# A nanobody against an ATP-dependent DNA helicase

The target is an ATP-dependent DNA helicase from Protostomia, possibly a single domain of it. All structures and outcomes here are computed predictions, not laboratory measurements.

Target sequence: MSVECRKSKKYYIDGVFDLCLKDEFAAFLLYEVLPGYYTFNKQNRSFQRRRRGTPVEGHPGIFHEHTLGRIYTIHPNNRECYHLRMLLNFVKGPTSFKTLKSMNGILYPTYQAACLALGLLEGDNHWSDTLIDARIK

Starting nanobody: QVQLVESGGALVQPGGSLRLSCAASGFTVSDHTMRWYRQAPGKEREWVAGMASNSGITSYEDSVKGRFTISRDDARNTVYLQMNSLKPEDTAVYYCNVSLDGSYWGQGTQVTVSS

The predicted pose of the binder on its target:
Amino acid sequence: MSVECRKSKKYYIDGVFDLCLKDEFAAFLLYEVLPGYYTFNKQNRSFQRRRRGTPVEGHPGIFHEHTLGRIYTIHPNNRECYHLRMLLNFVKGPTSFKTLKSMNGILYPTYQAACLALGLLEGDNHWSDTLIDARIK
Amino acid sequence: QVQLVESGGALVQPGGSLRLSCAASGFTVSDHTMRWYRQAPGKEREWVAGMASNSGITSYEDSVKGRFTISRDDARNTVYLQMNSLKPEDTAVYYCNVSLDGSYWGQGTQVTVSS
């Protein structure tokens, strides 16, 4: 039986998806670098652009600052959750869990299949297997 | 060559409806997140609606929820914005947007809501 990925940070990740649907600059960013450009408001469950920091050339209204907050991420509870996390760290501007495993109009049946199609598994498989510490098979 | 061409903007009375079109070329609209923005005179451009690639998940700015609907026709490679119950505060130039290797915008189409 598969074990669902832990989603204790659902509001944050849903907020990232909404941000990427709305903000054209967010579409160029990996999930992990978003806090350098946006702040998360827990009350509104939404991201907003940082108002101070280094202006980004060519993108009026965008500022960059070293993040002071933590990045909420998917815990790699099993192989599918591990591959979902891998996609989250590779795909720019994610808008849903479904789009994370969709490439060039092709919806892959699993996150692992999407990772394989992107060539993400070729250099890191042994490290990936050793880093999963809460797997349930 | 990537190109976005908006059309359908008009002068309408409050409570009226319009359908905006964004004809795209140089890429497939269903493969990318498509967005509508608007800009009123003297104001910053603001996001109105977005539609995700493939899945078609939509999201809307709070002030247009329930009144505006983003949709697409994959066969015509075109994105639409159906605008109902229009208000004077909806008066703006409306832009279509996509993020590919850069951010691409159409020329905009003027919507004016006035009695």

Residues are numbered sequentially along each chain, not by an antibody convention. The nanobody sits over the target's C20–F28 stretch. Its T33 (CDR1), W47 (framework) and S59 (CDR2) lie against target L21, while its R35, Y37 and W47 hydrogen-bond to the backbone between C20 and E24. In CDR3, S99 bonds to the backbone of target E24, S103 also bonds to E24, and both rest against F28. Framework W105 leans on E24. Each mutant is compared with its parent, the best design so far.

1. S99A and S103D, both in CDR3, give a large predicted loss. No reliable pose emerges, so the explanation is an inference: alanine removes a hydroxyl beside the backbone of target E24, and aspartate brings a negative charge near that glutamate. The starting design remains the parent.

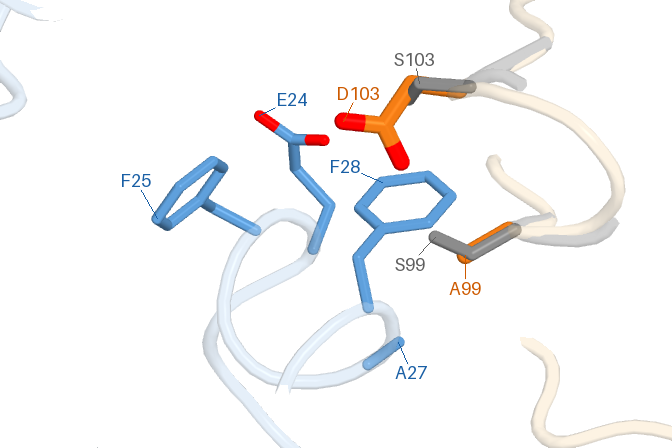
S99A and S103D, laid onto the parent's pose near target E24 and F28, with old side chains gray, new ones orange and target residues blue. Here and below, any dashes link polar atoms that lie close in one sampled model; some don't hold up in repeat predictions, and the text doesn't count them.

2. With S55E in CDR2 and G102I in CDR3, predicted binding is stronger. Binder S55 only grazes target S96, K98 and T99, whereas the longer, acidic E55 hydrogen-bonds to S96, lies along K98 and forms a salt bridge with it. Position 102 merely brushes target F28 before and after. The glutamate is the likelier contributor, though it is not tested alone. Both changes are carried forward.

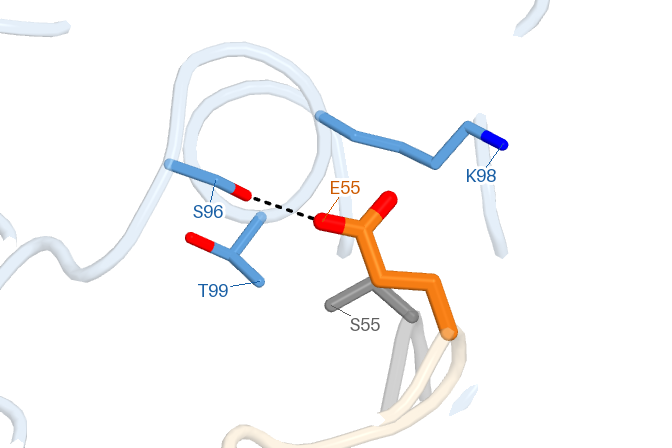
S55E beside target S96, K98 and T99.

3. S99G with S103I is computed to be strongly unfavorable, and no dependable pose is found. Both parent serines hydrogen-bond to target E24, and neither glycine nor isoleucine has a polar side chain to offer in their place. The parent is kept.

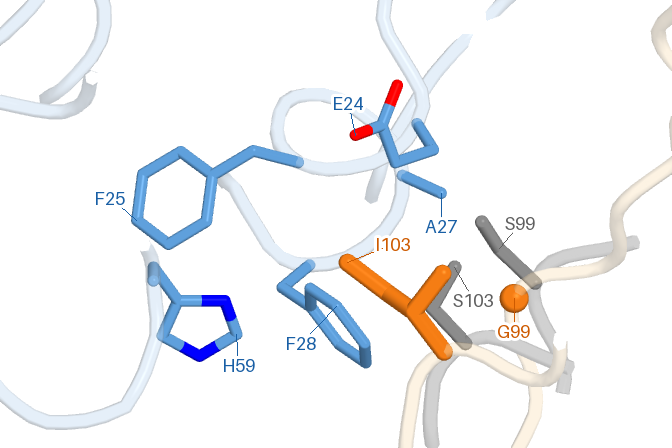
S99G and S103I near target E24, A27 and F28.

4. For S53Q in CDR2 and S103F in CDR3, predicted affinity falls sharply. The complex cannot be modelled with confidence. Binder S53 has only a glancing contact with target T99 to lose, but phenylalanine at 103 trades a hydroxyl for a bulky ring that may crowd E24 and F28. Neither change is retained.

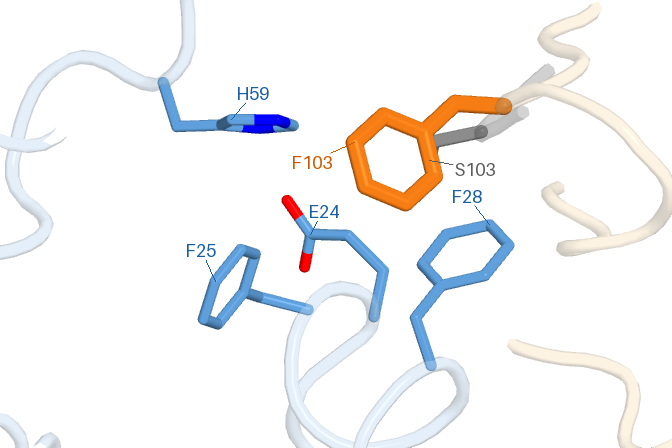
S103F near target E24, F25 and F28.

5. T33N in CDR1 and L100V in CDR3 bring a predicted loss. Binder T33 sits against target L21, while the more polar N33 only skims C20, L21, G93 and T95, and W47 loses its bond to the L21 backbone. Position 100 stays at the fringe of F28. Threonine's methyl group may suit the leucine better than an amide does. The parent stands.

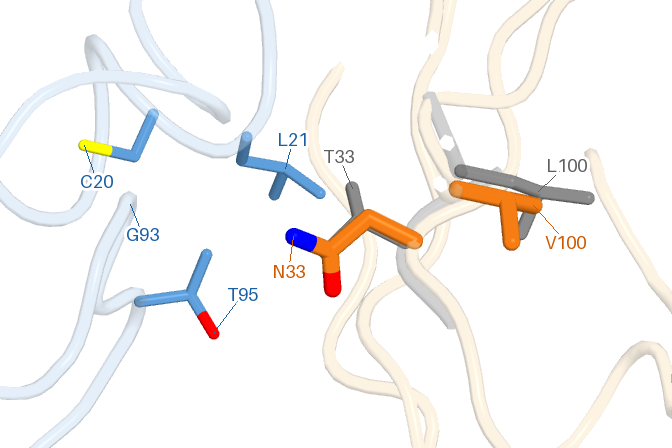
T33N and L100V, with target C20, L21, G93 and T95.

6. With A52R in CDR2 and D101E in CDR3, computed binding goes down steeply. Binder A52 lightly touches target L21 and T95, and R52 settles against T95 with a new hydrogen bond. Meanwhile binder R35 loses the contact it has with K22 in the parent, and position 101 remains marginal to F28. A long, charged arginine may disturb its neighbors, but the contacts do not explain so large a drop. The mutant is discarded.

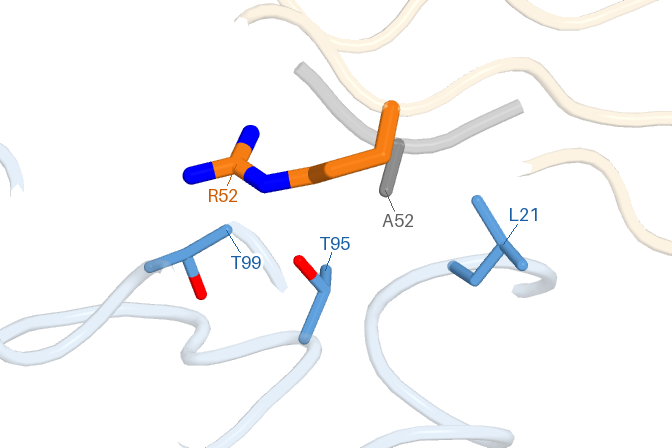
A52R near target L21, T95 and T99.

7. L100V and S103L weaken predicted binding. Binder L103 lies against target E24 and F28 but cannot make the serine's hydrogen bond to E24, and V100 stays peripheral. This suggests that hydrophobic contact does not replace the polar one, although L100V, shared with mutant 5, could contribute to both losses. The parent is unchanged.

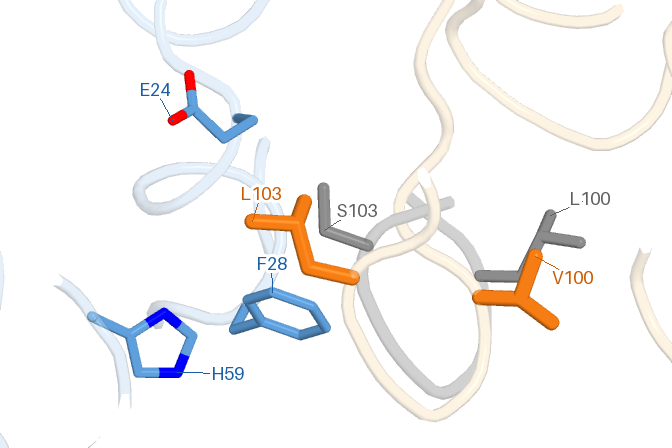
L100V and S103L, with target E24, F28 and H59.

8. S99H together with S103I produces a large predicted loss and leaves the pose uncertain. Histidine can form hydrogen bonds, but its ring may not fit where serine meets the backbone of target E24. Isoleucine again removes the hydroxyl at 103. Both changes are dropped.

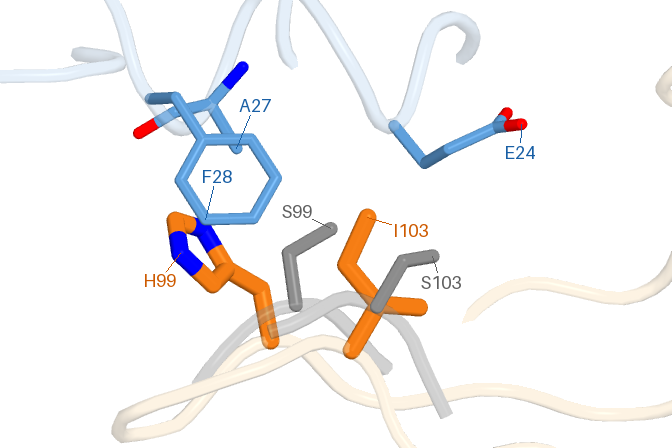
S99H and S103I near target E24, A27 and F28.

9. When S99P is paired with L100F, predicted binding is much weaker, with no trustworthy pose. Proline cannot donate a hydrogen bond to the backbone of target E24 and may reshape CDR3. The added bulk at 100, on the edge of F28, could also play a part. The parent is kept.

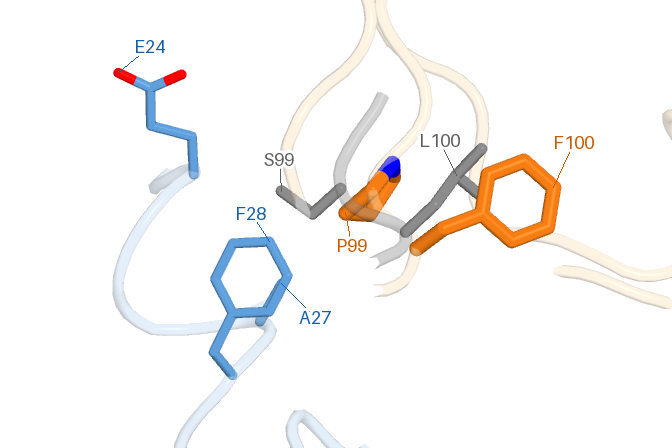
S99P and L100F near target E24, A27 and F28.

10. G50R and S59D, both in CDR2, are computed to be highly unfavorable. No convincing complex forms in the model. In the parent, G50 grazes target L21, while S59 rests on L21 and hydrogen-bonds to D18. Arginine may overfill the space beside the leucine, and aspartate would face another acid. Neither is carried forward.

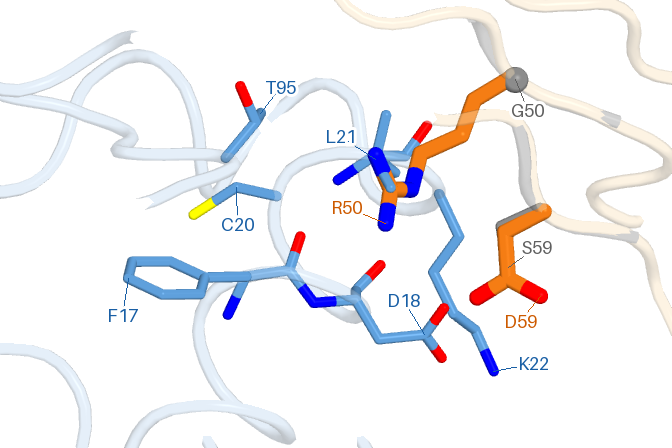
G50R and S59D, laid onto the parent's pose near target D18, L21 and K22.

11. With A52N and S53G in CDR2, predicted affinity rises. Where alanine makes only light contact, N52 fits against target L21 and T95 and hydrogen-bonds to T95. G53 has no lasting target contact, though it may help the loop bend. The gain comes even though binder W47 loses its bond to the L21 backbone and E55 its salt bridge with K98. Arginine also reaches T95 in mutant 6, so the compact size of asparagine may matter. This mutant becomes the parent.

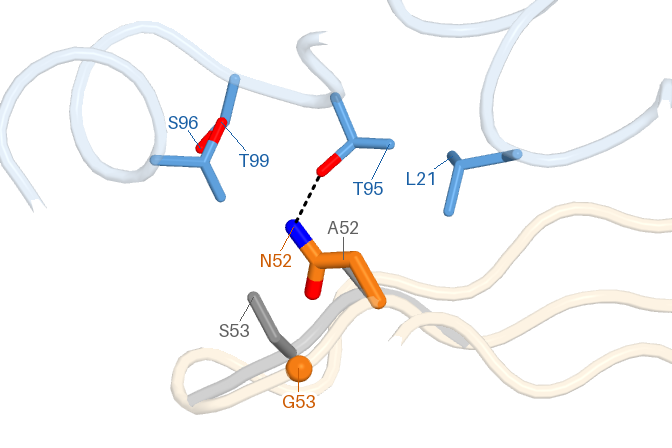
A52N and S53G near target L21, T95, S96 and T99.

12. S59R in CDR2 and S99F in CDR3 send computed binding far down. Binder R59 keeps contact with target L21 and forms a salt bridge with D18, Y37 gains a bond to E24, and W47 recovers its bond to L21. However, F99 lies against A27 and F28 without bonding to the E24 backbone, and S103 loses its own bond to E24. The CDR3 losses appear to outweigh the additions, and the parent stays.

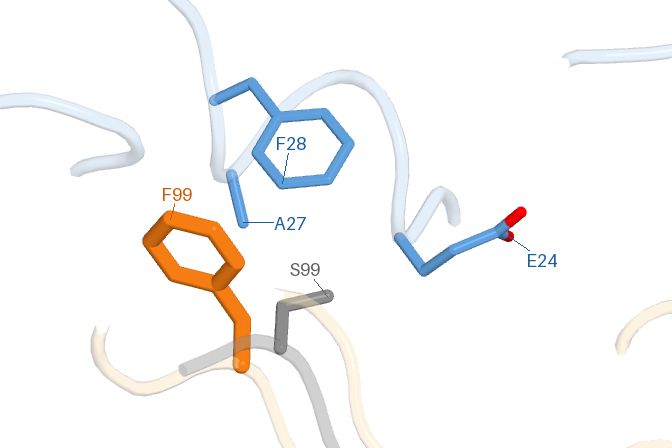
S99F near target E24, A27 and F28.

13. M51I in CDR2 with S99L in CDR3 gives a large predicted loss. Position 51 remains at the margin of target L21, but N52 no longer rests on that leucine. Like phenylalanine, L99 contacts A27 and F28 and forfeits the bond to the E24 backbone, again suggesting that a hydrophobic side chain is a poor exchange here. The mutant is set aside.

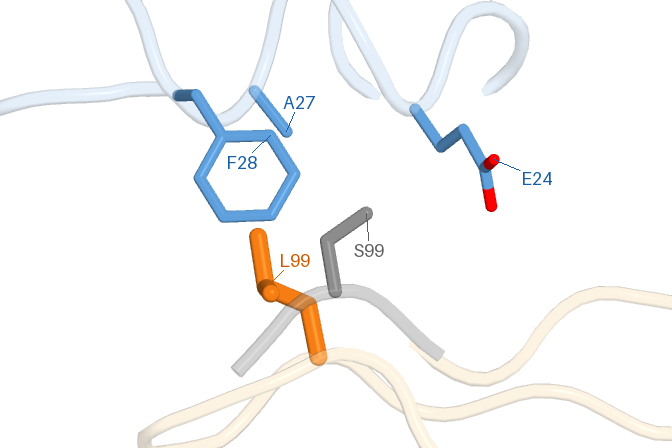
S99L near target E24, A27 and F28.

14. After R35N in CDR1 and E55Q in CDR2, predicted affinity falls a long way, and no firm pose remains. The parent's R35 bonds to the backbone of target C20 and L21 and lies along K22 and E24, a span that asparagine is probably too short to cover. Glutamine also removes the negative charge beside K98. The parent is retained.

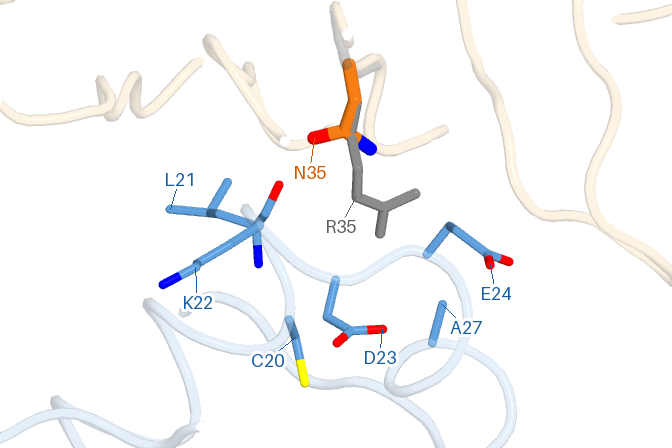
R35N, laid onto the parent's pose near target C20, L21, K22 and E24.

15. E55S in CDR2 and D101S in CDR3 make predicted binding much weaker. Back to serine, position 55 gives up its bond to target S96 and its close contact with K98. Binder N52 also slips off L21, and a new contact between binder N54 and target S102 does not compensate. Position 101 still only brushes F28. Alongside mutant 2, this supports a role for E55 without isolating it. Neither change is kept.

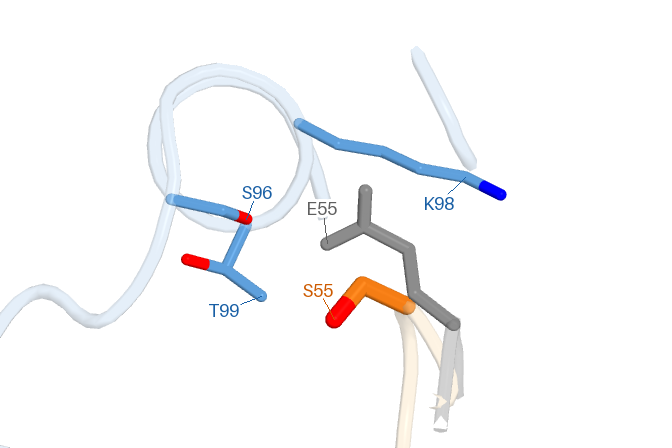
E55S beside target S96, K98 and T99.

The best design overall is mutant 11, which carries A52N, S53G, S55E and G102I. Its interface is modelled with confidence, and its predicted binding is much stronger than that of the starting nanobody.

Final nanobody: QVQLVESGGALVQPGGSLRLSCAASGFTVSDHTMRWYRQAPGKEREWVAGMNGNEGITSYEDSVKGRFTISRDDARNTVYLQMNSLKPEDTAVYYCNVSLDISYWGQGTQVTVSS

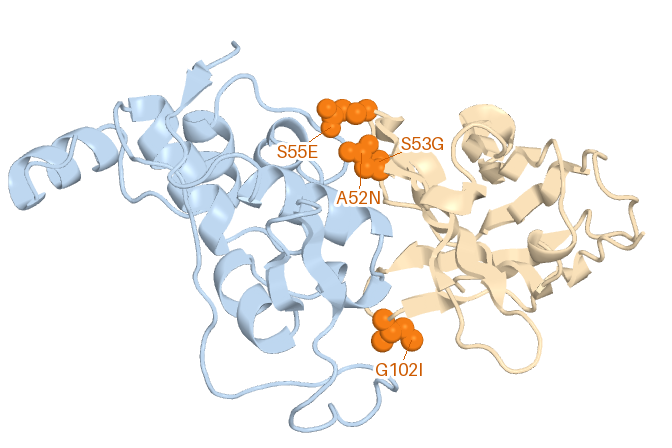
The final complex, with the target pale blue, the nanobody pale orange and side chains that differ from the start as orange spheres.

## What the predictions favor

Because every mutant carries two changes, preferences at single positions are inferences. The predictions favor small hydroxyl side chains at binder positions 99 and 103, bonding to target E24 beside F28. Every mutant that replaces either serine has weaker predicted binding.

Along the target's C20–E24 backbone, they favor keeping the long hydrogen-bond donors R35 and Y37, with the aromatic W47 against K22 and W105 against E24. Around target L21, they favor compact residues: T33, G50 and S59, the last also bonding to D18.

The predicted gains coincide with CDR2 reaching the target's T95–K98 segment, through a short amide at 52 for T95 and a glutamate at 55 for S96 and K98. G53 and I102 accompany these gains with little contact of their own.

The predictions argue against hydrophobic or bulky replacements at 99 and 103, acids facing target D18 or E24, arginine at 50 or 52, and shortening R35 or E55. A new hydrogen bond or salt bridge is no assurance of a predicted gain when established contacts are lost with it.